Scientist: The target is a YARHG domain-containing protein from Bacillota: MTIEYVLPNSSNEEISESDLENLSEWEVRIARNEIMARHGRKFNDESLQEYFDNCSWYSGTVDPEEFDKDYENNLNELEKKNIVTIKNYEKEKGYN

The starting binder is a nanobody, numbered sequentially along its chain: EVQLVESGGGLVQAGGSLRLSCVASGITLSTRFPAWYRQPPGNERDWVATIFKELGFYADSVKGRFTVSRDNAKNTLYLQMNSLEPEDTATYYCWDSSNKIWGQGTLVTVSS

A model of the two together, with the target as the first chain:
Amino acid sequence: MTIEYVLPNSSNEEISESDLENLSEWEVRIARNEIMARHGRKFNDESLQEYFDNCSWYSGTVDPEEFDKDYENNLNELEKKNIVTIKNYEKEKGYN
Amino acid sequence: EVQLVESGGGLVQAGGSLRLSCVASGITLSTRFPAWYRQPPGNERDWVATIFKELGFYADSVKGRFTVSRDNAKNTLYLQMNSLEPEDTATYYCWDSSNKIWGQGTLVTVSS
């Protein structure tokens, strides 16, 4: 079990609602953001940054504004699709 | 068999403090994201706080007033609640995502 990833396969497998249904609101938020964190994105939100700084796999190398300017090239198509899936789930549940 | 048991709830006046405990038995308390939730009367269950390693993460409504912690030797999750307000009145539950189980809850009532 990969203890420091909420969704270990979210960069290479399609995420479904069933993958999210047993996650807490916090875990769903982390699940979405860890896709970008795998690519070194830093975060303006202090709690997110603190969380990822304590993950052994994480190295923050890219300012969020720079990452977001090149969003389409920083993430593969599946990752972008999975981020949308998770965002839609958060909206449906009222987490945001 | 496997259970989480919350304790420490009660009646407290606004501005007061309580410390909740959640003792796990039959399992080792999750090393991922053990958490506290609360269910106000007549409402849905809301996330309150999560601990990851030694770090606490909090819902905006409780940030600065509540502190989550754990004692792995006692297999116990804690929630220190300070500066309590009437809107903190709820049944408080601990949750273990690894085993996907909830505790039975402990009632906190904050009177004005």

How does it sit?

Colleague: The structures and binding outcomes here all come from computation, and none has been measured. The binder's CDR2 lies against helices carrying target Trp26, Tyr51 and Asn54, with framework Trp47 also on Trp26. CDR1 reaches the target's N-terminal loop and Glu27, while CDR3 meets target Asn22 and Glu27. Each step is compared with the template, the best design so far.

Scientist: What happens with lysine in place of Arg32 in CDR1 and asparagine in place of Lys53 in CDR2?

Colleague: The pair is predicted to be very damaging, and no reliable pose emerges. Arg32 ordinarily hydrogen-bonds to the backbone of target Tyr5, while Lys53 forms a salt bridge with target Glu4 and bonds to the Asn54 backbone. Either replacement could be responsible.

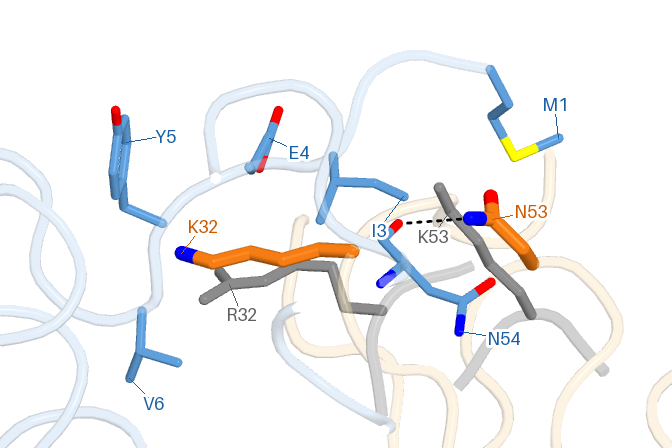
Lysine at 32 and asparagine at 53 near target Glu4, Tyr5 and Asn54, with old side chains gray, new ones orange and target residues blue. Throughout, dashed lines are the polar contacts of just the one model drawn; the discussion ignores those that don't recur across predictions.

Scientist: And in CDR3, histidine in place of Trp95 with asparagine in place of Lys100?

Colleague: This design is predicted to bind better and becomes the template. Both old side chains rest against target Asn22. Histidine only grazes it, but Asn100 adds a hydrogen bond, and binder Trp47 gains contact with target Ser24. Compact polar groups may suit this polar loop.

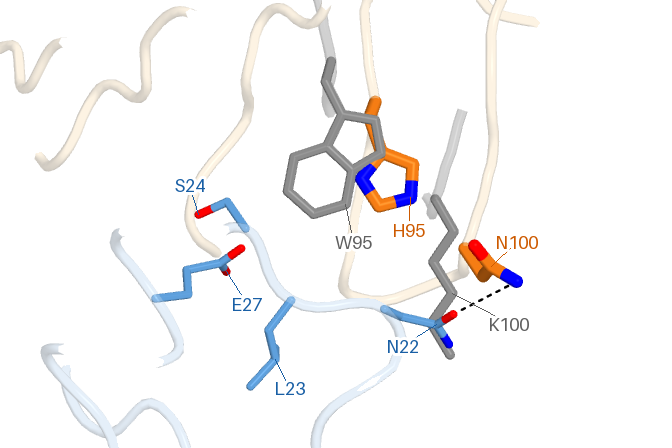
Histidine at 95 and asparagine at 100 beside target Asn22 and Ser24.

Scientist: What about phenylalanine in place of Lys53 and leucine in place of Asn100?

Colleague: Predicted binding is far worse, with no trustworthy pose. Neither hydrophobic side chain can supply the old polar bonds, to target Glu4 and Asn54 from position 53 or to target Asn22 from position 100.

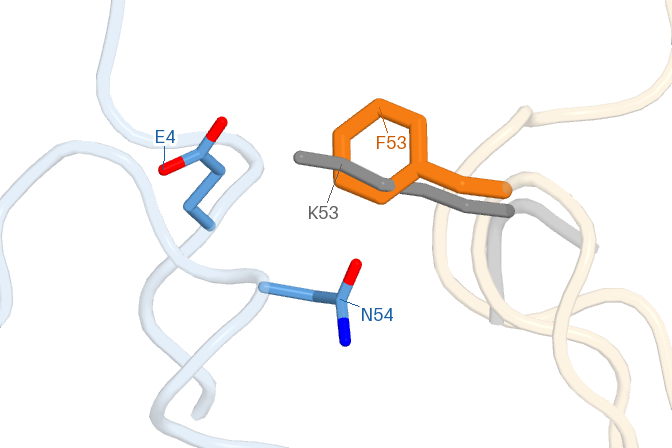
Phenylalanine at 53 near target Glu4 and Asn54.

Scientist: Suppose CDR2 has tyrosine in place of Phe52?

Colleague: That is predicted to be damaging. Phenylalanine nestles among target Glu4, Tyr51, Asn54 and Cys55. Tyrosine keeps only Tyr51 and Cys55, and binder Lys53 loses its salt bridge, suggesting that the hydroxyl fits poorly.

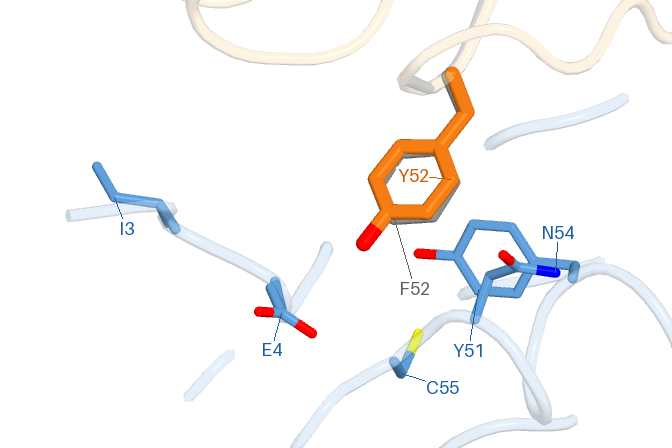
Tyrosine at 52 among target Glu4, Tyr51, Asn54 and Cys55.

Scientist: How about valine in place of Thr31 in CDR1 and threonine in place of Ser98 in CDR3?

Colleague: Together they are predicted to be advantageous, and both enter the template. The contacts don't explain it: before and after, position 31 just brushes target Ile3 and position 98 has no consistent partner.

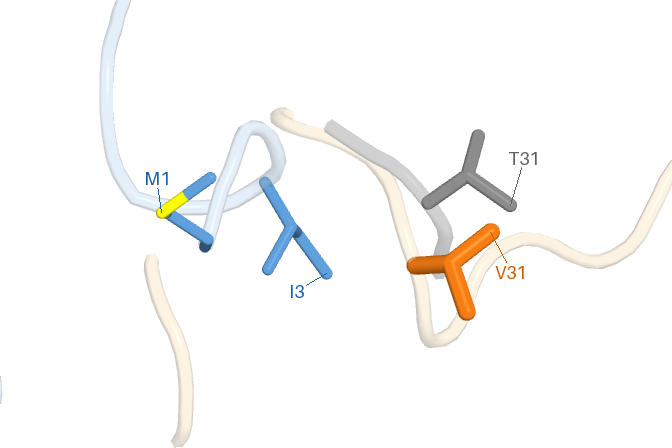
Valine at 31 near target Met1 and Ile3.

Scientist: And arginine in place of Lys53 with methionine in place of Phe57, both in CDR2?

Colleague: The variant is predicted to bind much worse and lacks a dependable pose. Arginine keeps the charge but changes the shape facing target Glu4, while methionine removes a ring lying against target Trp26, Ser47 and Tyr51. Their effects can't be separated.

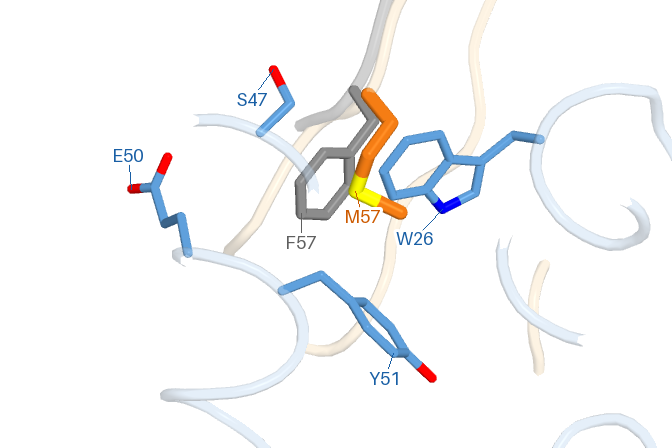
Methionine at 57 near target Trp26, Ser47 and Tyr51.

Scientist: What does proline in place of Thr50, in CDR2, do?

Colleague: It is predicted to be severely damaging. Both residues touch target Trp26, but framework Asp46 now lies near target Glu25, a like charge. Proline may distort the strand and shift the fit.

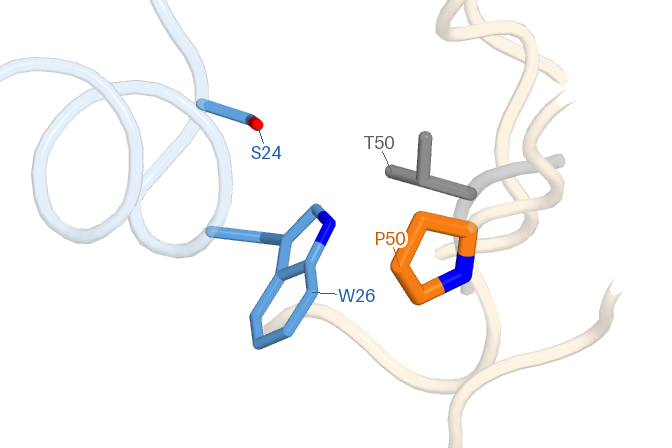
Proline at 50 beside target Ser24 and Trp26.

Scientist: What about tyrosine in place of Phe33 in CDR1?

Colleague: Binding is predicted to be better, so the template takes it. The ring keeps its contacts with target Val6, Glu27 and Tyr51, adds Trp26 and now hydrogen-bonds to Tyr51. This hydroxyl appears to find a useful partner.

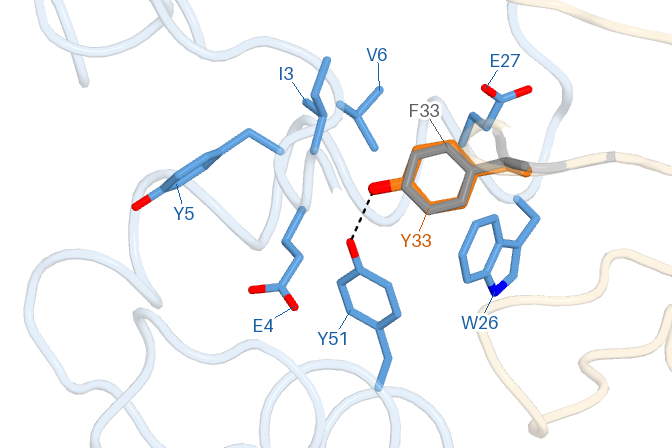
Tyrosine at 33 among target Val6, Trp26, Glu27 and Tyr51.

Scientist: And phenylalanine in place of Tyr33 with tyrosine in place of Phe52?

Colleague: The exchange is predicted to be highly damaging. Position 33 gives up target Trp26 and the bond to Tyr51. Tyr52 hydrogen-bonds to target Glu4 this time, apparently without compensating. Each choice is also the poorer one in its single comparison.

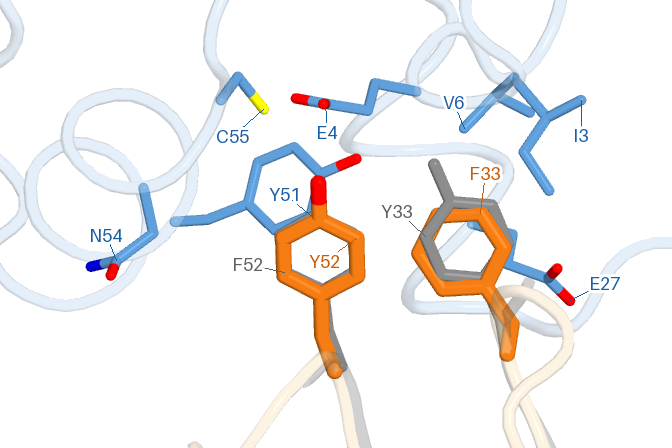
Phenylalanine at 33 and tyrosine at 52 around target Glu4, Tyr51 and Asn54.

Scientist: What of serine in place of Arg32 and, in CDR2, valine in place of Leu55?

Colleague: The design is predicted to bind far worse. Serine loses arginine's contact with target Ile3 and its bonds to the Tyr5 and Val6 backbone. Valine keeps target Glu50 but loses Asn54. Both may be too short, despite new contacts elsewhere with target Met1 and Thr2.

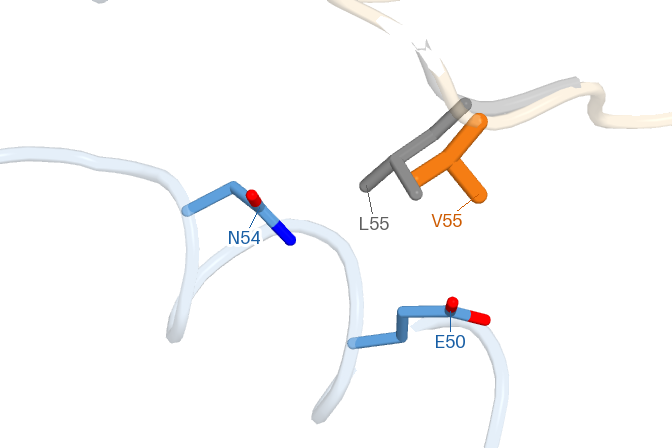
Valine at 55 near target Glu50 and Asn54.

Scientist: And valine in place of Thr50 with lysine in place of Leu55?

Colleague: These are predicted to be very damaging. Valine still touches target Trp26, and lysine even adds a salt bridge with target Glu50. However, framework Tyr37 loses a hydrogen bond to the backbone of target Ser24, and binder Trp47 loses Ser24 too. Those losses may outweigh the new charge pair.

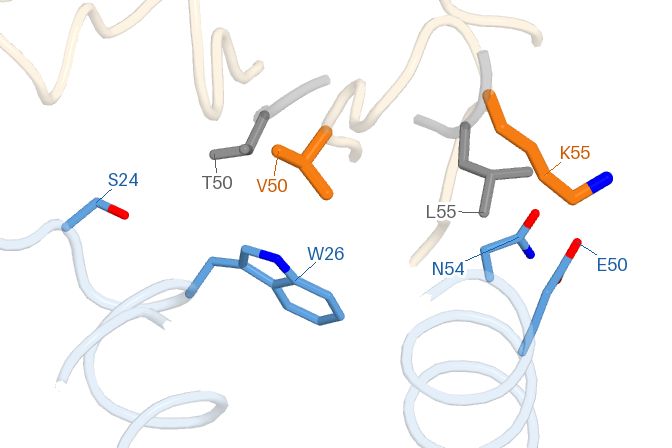
Valine at 50 and lysine at 55 with target Ser24, Trp26, Glu50 and Asn54.

Scientist: How do phenylalanine in place of Arg32 and tyrosine in place of Leu55 fare?

Colleague: Much worse binding is predicted. Tyrosine keeps leucine's partners and adds a hydrogen bond to target Asn54, but phenylalanine makes no lasting contact. Losing arginine's hold on the target backbone is a plausible cause, though not an isolated one.

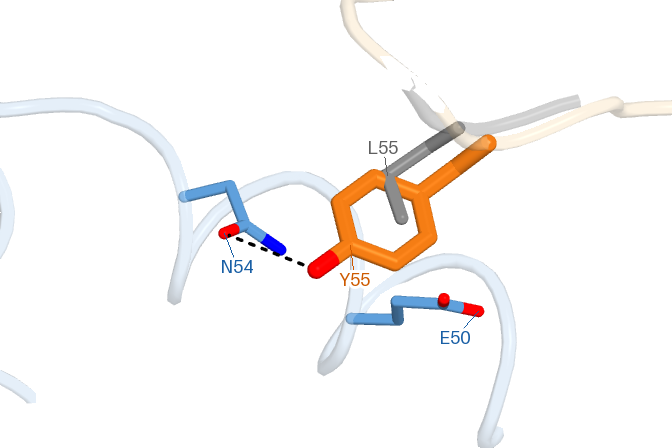
Tyrosine at 55 beside target Glu50 and Asn54.

Scientist: What about phenylalanine in place of Tyr33 and tryptophan in place of His95?

Colleague: Restoring these starting residues is predicted to be strongly damaging. The bond to target Tyr51 goes again. Tryptophan lies against target Asn22 and Glu27, but binder Asn100 stops packing against Asn22, so the larger ring may crowd its neighbor.

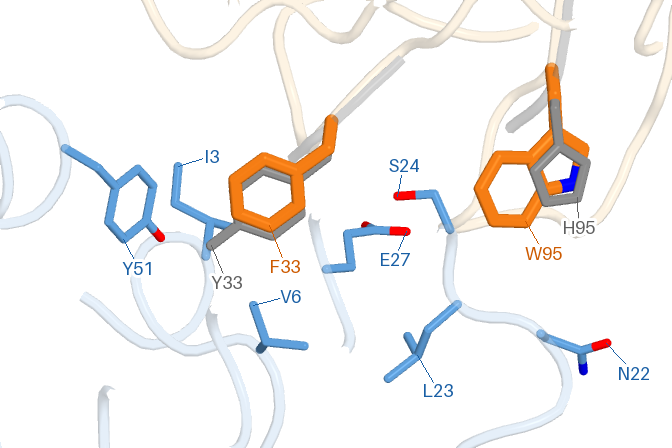
Phenylalanine at 33 and tryptophan at 95 near target Asn22, Glu27 and Tyr51.

Scientist: And glycine in place of Tyr33 with aspartate in place of Thr50?

Colleague: The combination is predicted to be advantageous and becomes the template. Glycine gives up the ring's contacts, but binder Arg32 now packs against target Val6 and forms a salt bridge with Glu27, perhaps using the vacated space. Aspartate keeps target Trp26 and adds a hydrogen bond to Ser24, although it sits near the negative Glu27. Neither replacement can be credited alone.

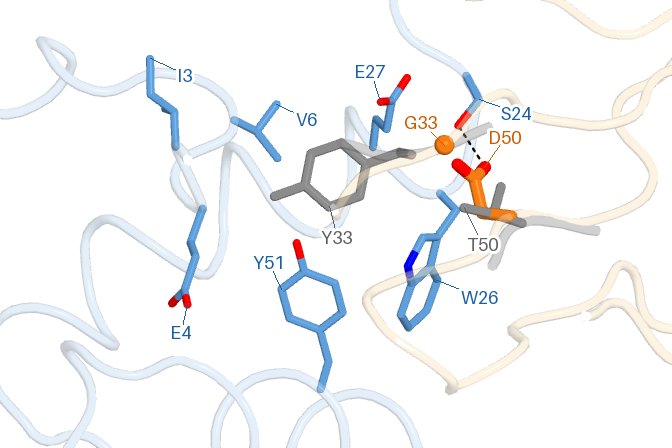
Glycine at 33 and aspartate at 50 near target Val6, Ser24, Trp26 and Glu27.

Scientist: What happens with tyrosine in place of Arg32 and lysine in place of Asp50?

Colleague: This is predicted to bind far worse, with no credible pose. Lysine might seem a good match for target Glu27, but the pair removes both the arginine that bridges to it and the aspartate bonded to target Ser24.

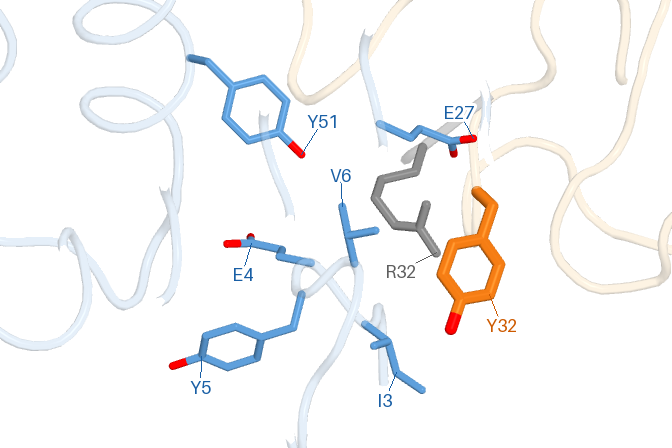
Tyrosine at 32, overlaid on the template's pose, near target Val6 and Glu27.

Scientist: And isoleucine in place of Phe57?

Colleague: It is predicted to be tolerated, with little change, so the template keeps phenylalanine. Isoleucine retains target Trp26 but loses Ser47 and Tyr51. Binder Leu55 trades target Asn54 for Tyr51, which may help compensate.

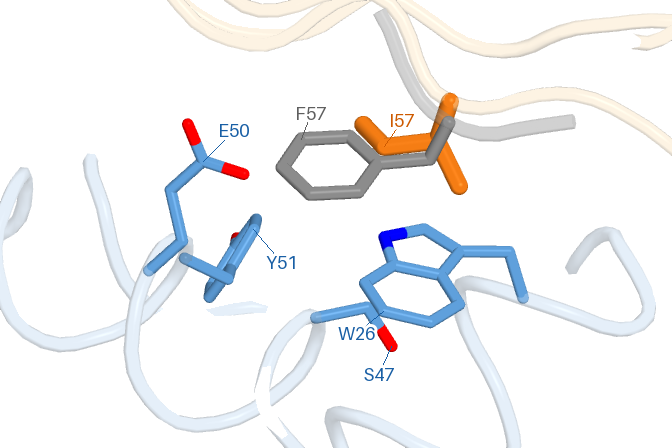
Isoleucine at 57 near target Trp26, Ser47 and Tyr51.

Scientist: What about methionine in place of Arg32 and leucine in place of Phe57?

Colleague: The predicted damage is large, and the pose becomes uncertain. Methionine cannot form arginine's salt bridge with target Glu27. Since position 57 can do without a ring, arginine is the likelier loss, though leucine could contribute.

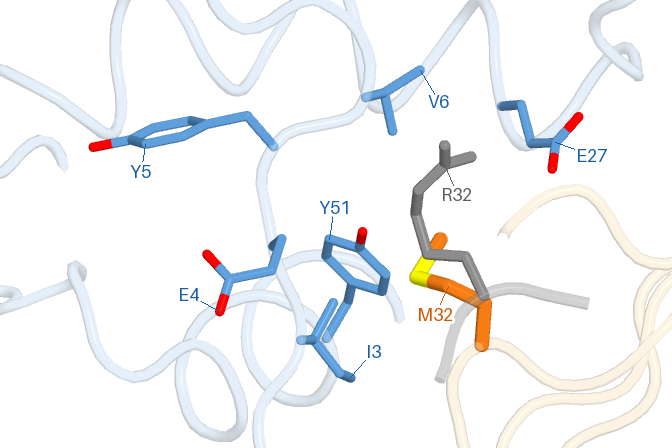
Methionine at 32 near target Val6 and Glu27.

Scientist: And serine in place of Val31 with threonine in place of Asp50?

Colleague: They are predicted to bind much worse. Position 31 stays marginal, near target Ile3. Threonine keeps target Trp26 but loses the bond to Ser24, and binder Phe52 loses target Glu4. The Ser24 bond may matter more than relieving repulsion from Glu27, though serine's share is unknown.

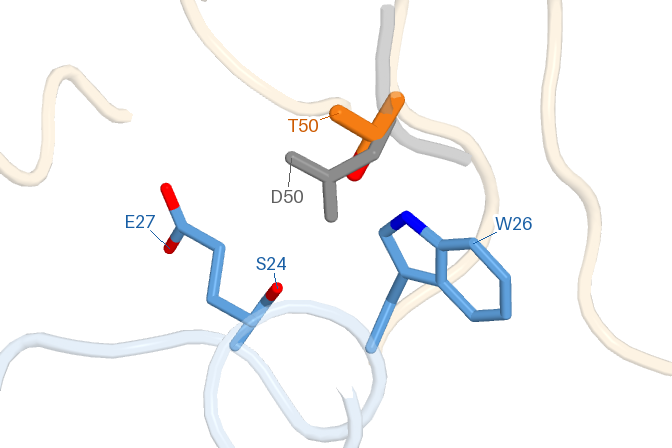
Threonine at 50 beside target Ser24, Trp26 and Glu27.

Scientist: Which design is best overall?

Colleague: The template carrying Val31, Gly33, Asp50, His95, Thr98 and Asn100, which has a confidently modelled interface and is predicted to bind far better than the start: EVQLVESGGGLVQAGGSLRLSCVASGITLSVRGPAWYRQPPGNERDWVADIFKELGFYADSVKGRFTVSRDNAKNTLYLQMNSLEPEDTATYYCHDSTNNIWGQGTLVTVSS

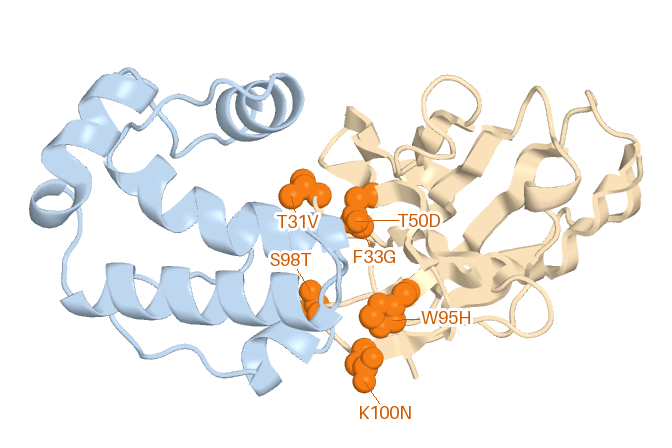
The final complex, with the target pale blue, the binder pale orange and side chains that differ from the start as orange spheres.

Scientist: So what does this target want from a binder?

Colleague: The predictions favor hydrophobic cover for target Trp26 and Tyr51, from binder Trp47, Phe52 and either phenylalanine or isoleucine at 57, with Leu55 alongside. They favor Arg32 and Lys53 facing target Glu27 and Glu4, although every replacement of either comes with a second change. Along the target's polar loop they favor hydrogen-bonding groups: Asp50 at Ser24, and Asn100 with His95 at Asn22. At binder position 33, tyrosine beats phenylalanine, and glycine does better still when paired with Asp50.

They argue against proline at 50, tyrosine at 52, and adding a salt bridge or hydrogen bond at 55 while giving up established contacts elsewhere.